# Substitutions in a minibinder against a Nonomuraea DUF4352 domain-containing protein

Target sequence: MSVTVNQLVAAATPASDLLKPKAGAKLVAVQVTLVNTSQAVYGDAPSNGAWLIDTQGQQYRSSVHGVREGQSFGGSATINAGDSRKGMIVFEVPEGAVPAKFQFALDSGYAEQKGEWALS

Starting binder: MPWEVESTEQPTAVIVYDPEGNEPPIALEFASPRHARLFKRYFRRNAHLARTEEGAQALHKAFYRAAKRRELRRLLRR

Structure prediction before any mutation:
């Protein structure tokens, strides 16, 4: 499985009036492409394995918010061998937080190999 | 004090959290609303193992692996 961070959406737009960030918070989204380089079908909820780290060192787990800039992977991303899937992973952070790093592990975060990408 | 589990407005997701507020809550997504409901029941039955973030994550890890292996019925009998 190959993992690419395509872009950072530093101030993402909530997709729904019903699921807005809390007062004093904002949404940050990271667009990720997963390529299934194996010979077997891959199934996961990729947001479970993602972390955002801000410039102050604070770590954030993903949230279930949607954003208008792109669709999430959902709870059952199923990727056939040789195929790819692109999706947003969304984080709710304080308005003053500045994203610095994105961390990701396969298998809902339980894979031993972990990736880290600088965001700025 | 044992962590707790609650539903979200997304029926395929739950929040697990420390009621004392010492750690940030964790959102977990599942393949279906049924899996989310089964996880909530499993988590609550095993809450004595979920006194820390590590314990709460260990319950999710066991559930995730059992779901992958199609062994949830066996897991839930415990």
């Amino acid at each position: 499985m190959s993992v690419t961070v395509n872009q950072l959406v530093a101030a993402a737009t909530p997709a729904s009036d019903l699921l807005k960030p809390k007062a004093g918070a904002k949404l940050v989204a990271v667009q990720v492409t997963l390529v299934n380089t194996s010979q077997a079908v891959y199934g996961d909820a990729p947001s479970n394995g993602a972390w955002l780290i801000d410039t102050q060192g604070q770590q954030y787990r993903s949230s279930v918010h949607g954003v208008r800039e792109g669709q999430s992977f959902g709870g059952s991303a199923t990727i056939n061998a040789g195929d790819s899937r692109k999706g947003m992973i969304v984080f709710e952070v304080p308005e003053g937080a500045v994203p610095a790093k994105f961390q990701f592990a396969l298998d809902s975060g339980y894979a031993e190999q972990k990736g880290e990408w600088a965001l700025s | 004090m044992p962590w707790e589990v609650e539903s979200t407005e997304q029926p395929t997701a739950v929040i697990v959290y420390d009621p004392e507020g010492n750690e940030p809550p964790i959102a977990l997504e599942f393949a279906s609303p049924r899996h989310a409901r089964l996880f909530k029941r499993y988590f609550r039955r095993n809450a004595h193992l979920a006194r820390t973030e590590e314990g709460a994550q260990a319950l999710h890890k066991a559930f995730y692996r059992a779901a992958k292996r199609r062994e949830l019925r066996r897991l839930l009998r415990r």

Every structure and binding effect here is a computer prediction, not a measurement.

## 1. What do E29Q and Q57M do?

Binder Glu29, on strand 3, hydrogen-bonds to target Ser47 and Asn48; binder Gln57, on helix 2, bonds to target Tyr110.

Predicted binding is improved, making this mutant the running best. Both positions keep only their backbone hydrogen bonds, and Gln29 settles against target Gly75, which loses its bond to binder Ala31. These contacts do not readily explain the gain.

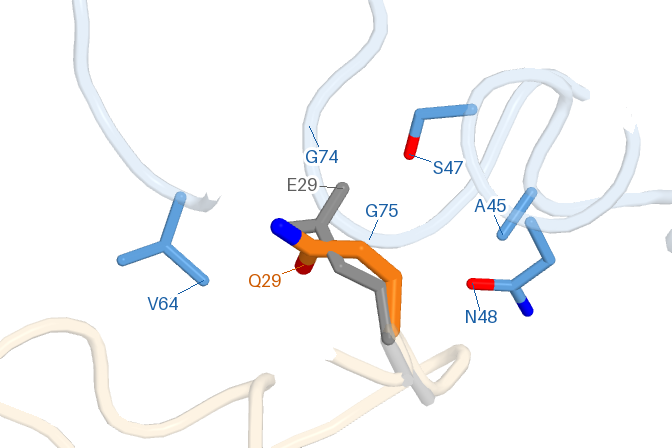
E29Q near target Ser47, Asn48 and Gly75, with the old side chain gray, the new orange and target residues blue. The close-ups each come from a single predicted structure, whose polar contacts are dashed; the text counts only contacts that most of the models share.

## 2. How does A27P fare?

Binder Ala27, on strand 3, grazes target Asn48, Ser62, Ser63 and Val64.

The mutant underperforms in silico and is dropped. Its contacts are unchanged, so the cost may lie in the strand, where proline removes a backbone hydrogen-bond donor.

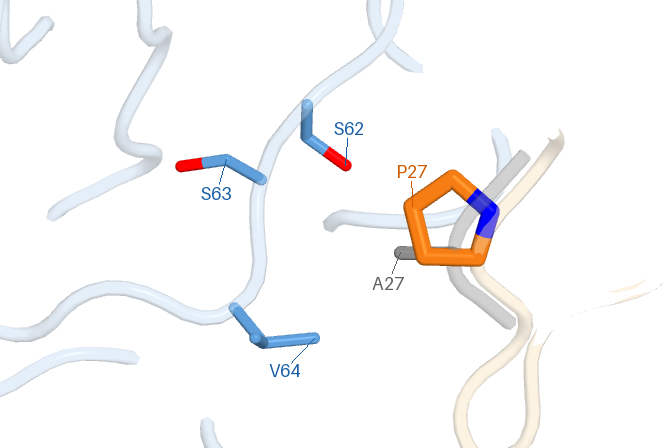
A27P beside target Ser62, Ser63 and Val64.

## 3. What follows from E9D, F30Y and E53Q?

In the binder's loops, Glu9 brushes target Leu18 and Leu19, and Phe30 skims target Gly75 and Ser76. Binder Glu53, on helix 2, forms a salt bridge with target Arg61.

The combination is predicted to be severely damaging and is discarded. The loop contacts stay faint, while neutral Gln53 loses the bridge, a plausible cause though not tested alone.

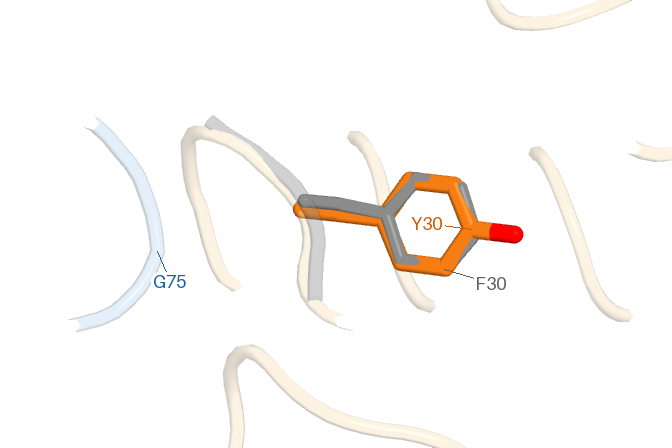
F30Y beside target Gly75.

## 4. Do E9D, A13P and I26Q help or hurt?

Binder Glu9 grazes target Leu18 and Leu19, Ala13 on strand 2 brushes target Val64, and Ile26 on strand 3 rests against target Arg61.

Predicted binding is reduced, so the running best stands. Pro13 presses against Val64 and Gln26 hydrogen-bonds to Arg61, but binder Glu53 loses its salt bridge, which may outweigh those additions.

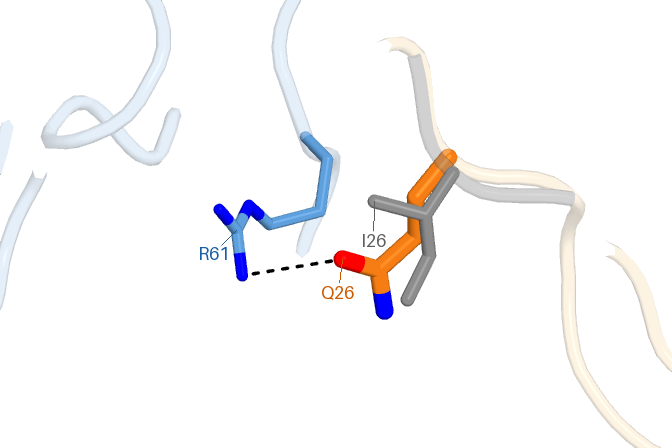
I26Q beside target Arg61.

## 5. What happens with Q29M and H60A?

Binder Gln29 meets target Asn48 and Gly75. Binder His60, on helix 2, lies against target Tyr110 and hydrogen-bonds to it.

This is a far poorer predicted binder and is dropped. It cannot be placed reliably on the target. Removing the histidine ring may undermine the hold on Tyr110, though Q29M could also contribute.

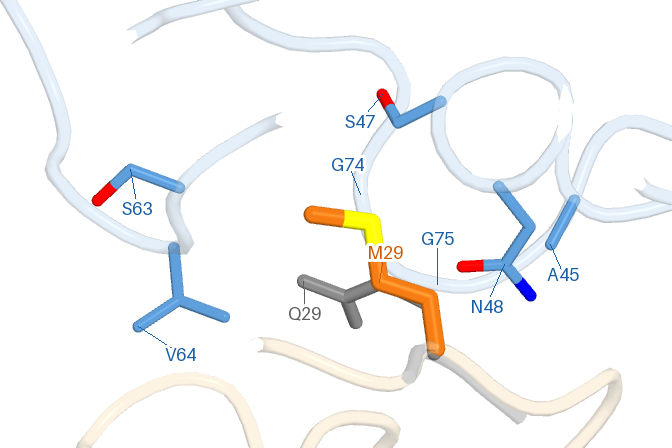
Q29M near target Ser47, Asn48 and Gly75.

## 6. How do A27S, A31I and Y64R fare?

Binder Ala27 lightly contacts the target around Ser63, and loop residue Ala31 skims target Gly75 and Ser76. Binder Tyr64, on helix 2, nestles against target Asp107, Ser108 and Tyr110, hydrogen-bonding to Asp107.

The mutant is far inferior by the score and is discarded. Ser27 meets Ser63 more closely, Ile31 stays peripheral, and Arg64 forms salt bridges with target Asp44 and Asp107, while binder Lys68 loses its bond to target Gly43. Charge pairing may be no substitute for the aromatic ring's fit.

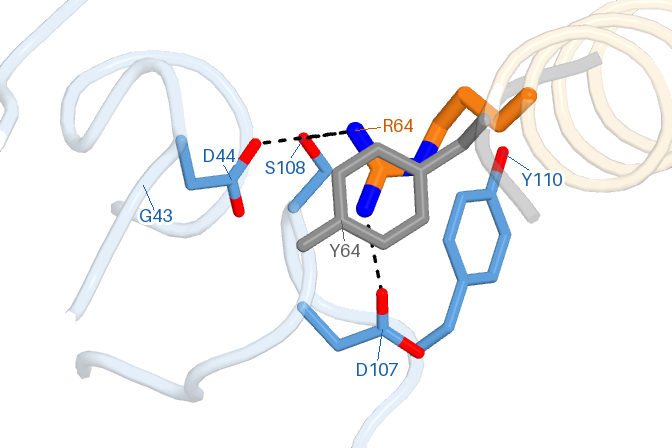
Y64R among target Gly43, Asp44, Asp107 and Tyr110.

## 7. What does Q10V do?

Binder Gln10, in a loop, makes only glancing contact with target Val64.

The substitution is predicted to be advantageous and joins the running best. Val10 sits snugly against Val64, and binder Ala31 regains its backbone bond to target Gly75. A compact nonpolar side chain probably suits this hydrophobic spot better than an amide.

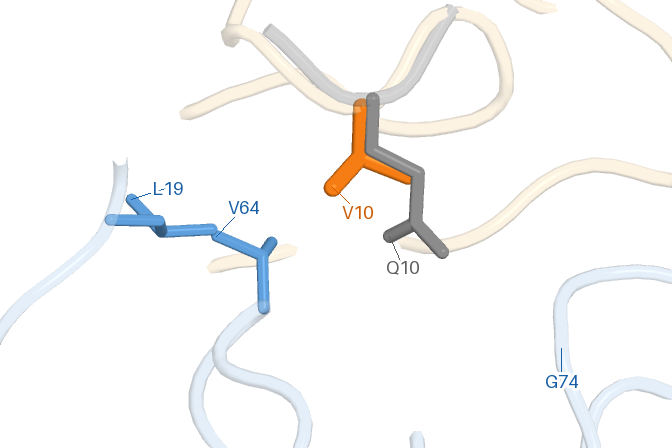
Q10V near target Leu19, Val64 and Gly74.

## 8. What comes of I26L and Q29D?

Binder Ile26 leans on target Arg61, while binder Gln29 contacts target Gly75 and bonds through its backbone to target Asn48.

Predicted binding is sharply reduced, and neither substitution is kept. Leu26 still meets Arg61; Asp29 keeps the backbone bond but leaves Gly75. A short, charged side chain may cover that glycine loop poorly, although leucine's different branching could matter too.

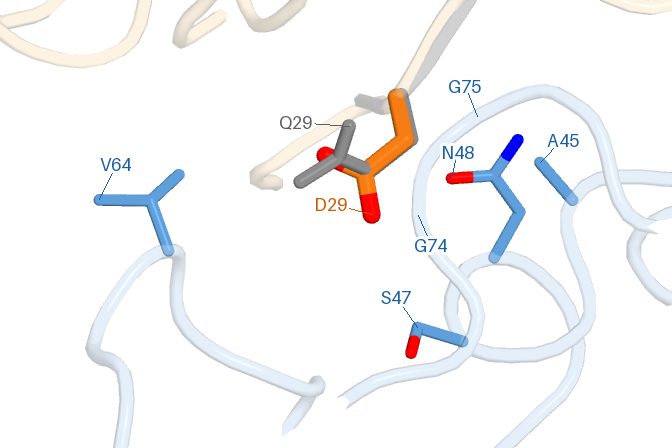
Q29D near target Asn48, Gly74 and Gly75.

## 9. Do A27G and M57F help or hurt?

Binder Ala27 grazes target Asn48, Ser62 and Val64, and binder Met57 bonds through its backbone to target Tyr110.

The pair underperforms in silico and is set aside. Gly27 gains a backbone bond to target Ser62, and Phe57 lies against target Arg61. However, the binder loses Val10's packing, Glu53's salt bridge and Tyr64's bond to target Asp107, suggesting that the new contacts displace more useful ones.

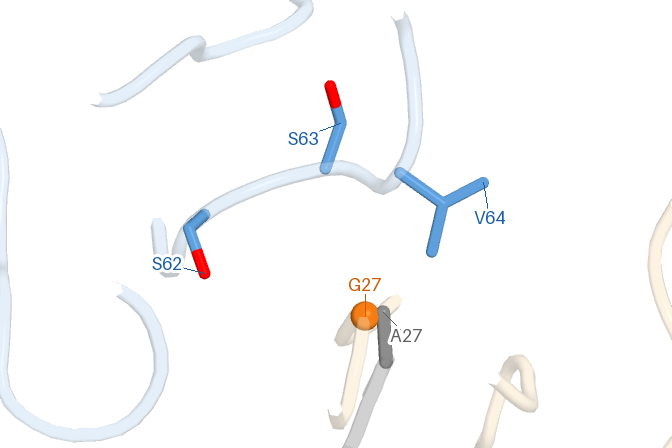
A27G beside target Ser62, Ser63 and Val64.

## 10. What happens with E9D, I26V and L28M?

Binder Glu9 brushes target Leu18 and Leu19. On strand 3, Ile26 rests against target Arg61 and Leu28 skims target Asn48.

The mutant is inferior by the score, so the running best stands. The new residues make similar contacts and binder Met57 reaches Arg61, but binder Ala31 loses its bond to target Gly75. No clear cause emerges.

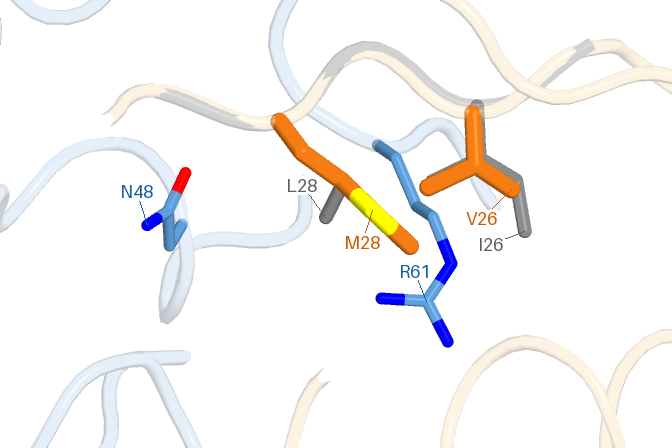
I26V and L28M near target Asn48 and Arg61.

## 11. How do F30L, M57Q and R65Y fare?

Binder Phe30 grazes target Gly75 and Ser76, and binder Met57 has a backbone bond to target Tyr110. Binder Arg65, on helix 2, has no lasting target partner.

The mutant outperforms the running best in silico and replaces it. Tyr65 lies against target Asp107 and Tyr110, hydrogen-bonding to Asp107, and the restored Gln57 bonds to target Arg61 and Tyr110. Binder Tyr64 adds a bond to target Asp44, while Leu30 stays peripheral and Ala31 loses its Gly75 bond. The richer network along helix 2 probably helps, though no substitution is isolated.

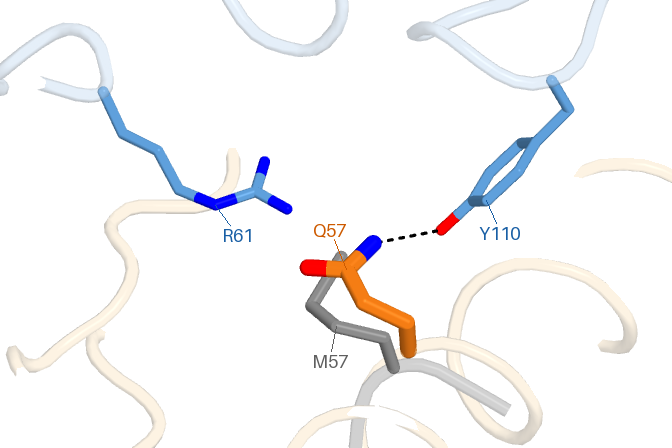
M57Q near target Arg61 and Tyr110.

## 12. What do T8E, T12I and Y65W do?

Binder loop residues Thr8 and Thr12 brush target Val64 and Gly75, respectively. Binder Tyr65 engages target Asp107 and Tyr110.

The trio is predicted to be highly damaging and is dropped. No dependable binding arrangement emerges. Tryptophan is bulkier and lacks the tyrosine hydroxyl, which may matter beside Asp107, but the loop substitutions could share responsibility.

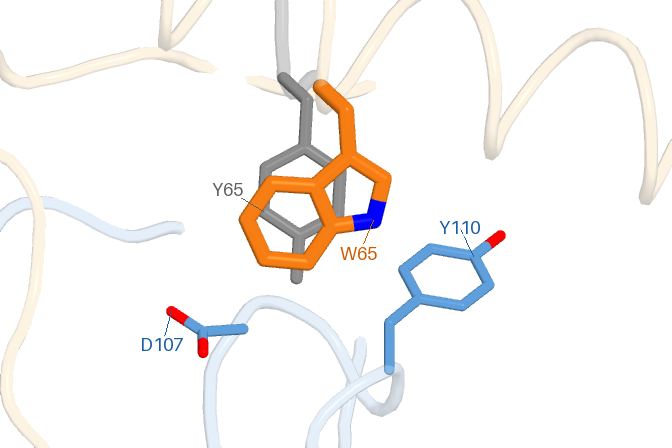
Y65W beside target Asp107 and Tyr110.

## 13. What comes of E9L?

Binder Glu9 makes light contact with target Leu18 and Leu19.

Predicted binding is essentially unchanged, and the running best keeps Glu9. Leu9 touches the same pair just as faintly, perhaps too loosely for hydrophobicity to pay.

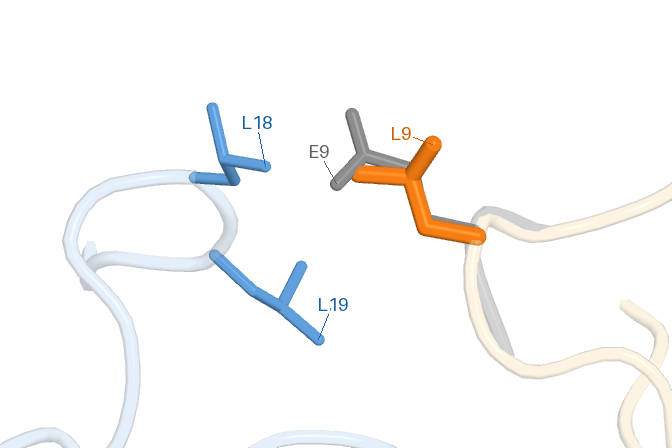
E9L beside target Leu18 and Leu19.

## 14. Do A31V and Y65M help or hurt?

Binder Ala31 skims target Gly75 and Ser76, while binder Tyr65 bonds to target Asp107 and leans on target Tyr110.

The mutant is a much poorer predicted binder and is discarded. Val31 remains peripheral, Met65 merely grazes Tyr110, and binder Tyr64 also loses its Asp107 bond. The neighboring binder tyrosines may work as a unit.

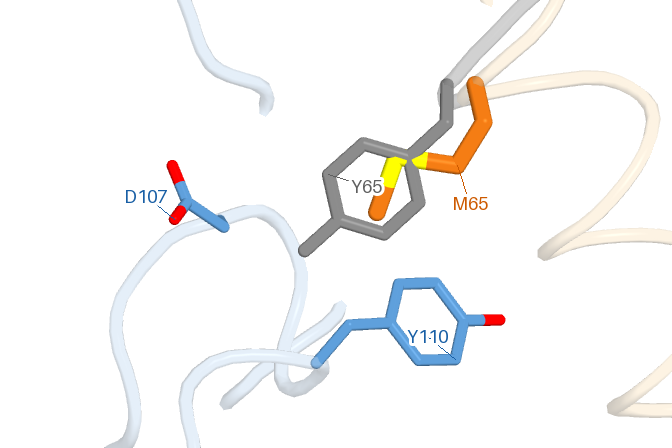
Y65M beside target Asp107 and Tyr110.

## 15. What follows from Q29L, L30P and Y64R?

Binder Gln29 meets target Asn48 and Gly74, and binder Leu30 brushes target Gly75. Binder Tyr64 hydrogen-bonds to target Gly43, Asp44 and Asp107 and rests against Ser108 and Tyr110.

Predicted binding is greatly reduced, so nothing carries forward. The modelled complex is too uncertain to show contacts. Losing the tyrosine's network is a plausible cause, as is proline constraining the loop.

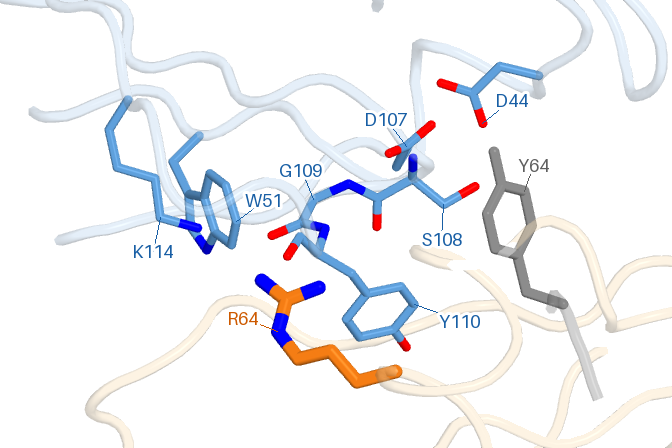
Y64R, overlaid on the earlier design's pose, near target Asp44, Asp107 and Tyr110.

## 16. How do A13I, I26D and Y65N fare?

Binder Ala13 sits against target Val64, Ile26 against target Arg61, and Tyr65 against target Asp107 and Tyr110.

The mutant underperforms heavily in silico and is dropped. Its position on the target is uncertain. Small polar residues at 26 and 65 probably sacrifice packing, and Ile13 may crowd Val64.

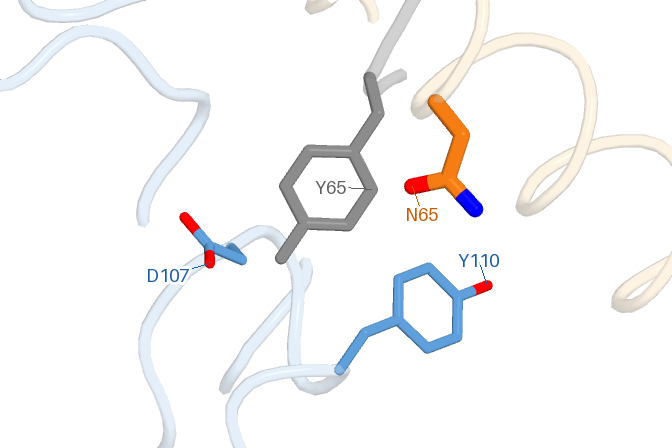
Y65N beside target Asp107 and Tyr110.

## What does this target want from a binder?

The overall best is mutant 11, a far better predicted binder than the start, with a confidently modelled interface. It carries Q10V, E29Q, F30L and R65Y, with glutamine restored at 57.

Final binder: MPWEVESTEVPTAVIVYDPEGNEPPIALQLASPRHARLFKRYFRRNAHLARTEEGAQALHKAFYYAAKRRELRRLLRR

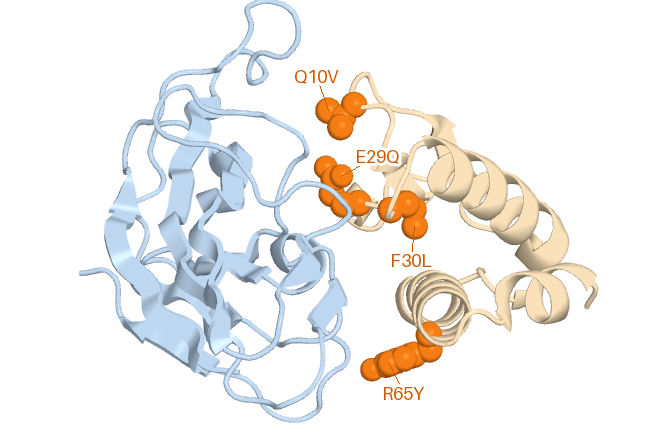
The final complex, with the target pale blue, the binder pale orange and side chains that differ from the start as orange spheres.

The predictions favor rings that both pack and hydrogen-bond on helix 2: binder Tyr64 and Tyr65 at target Asp107 and Tyr110, and binder His60 at Tyr110, supported by binder Gln57, Lys61 and Lys68. At target Arg61, they favor an acidic binder Glu53 alongside nonpolar Ile26. They also favor compact, hydrophobic binder Val10 and Ala13 against target Val64, and neutral binder Gln29 by target Asn48 and Gly74.

They disfavor proline at binder position 27 and, on evidence from combined substitutions only, replacing Ile26, His60 or either tyrosine, putting aspartate at 29, or trading the Glu53 salt bridge for new contacts.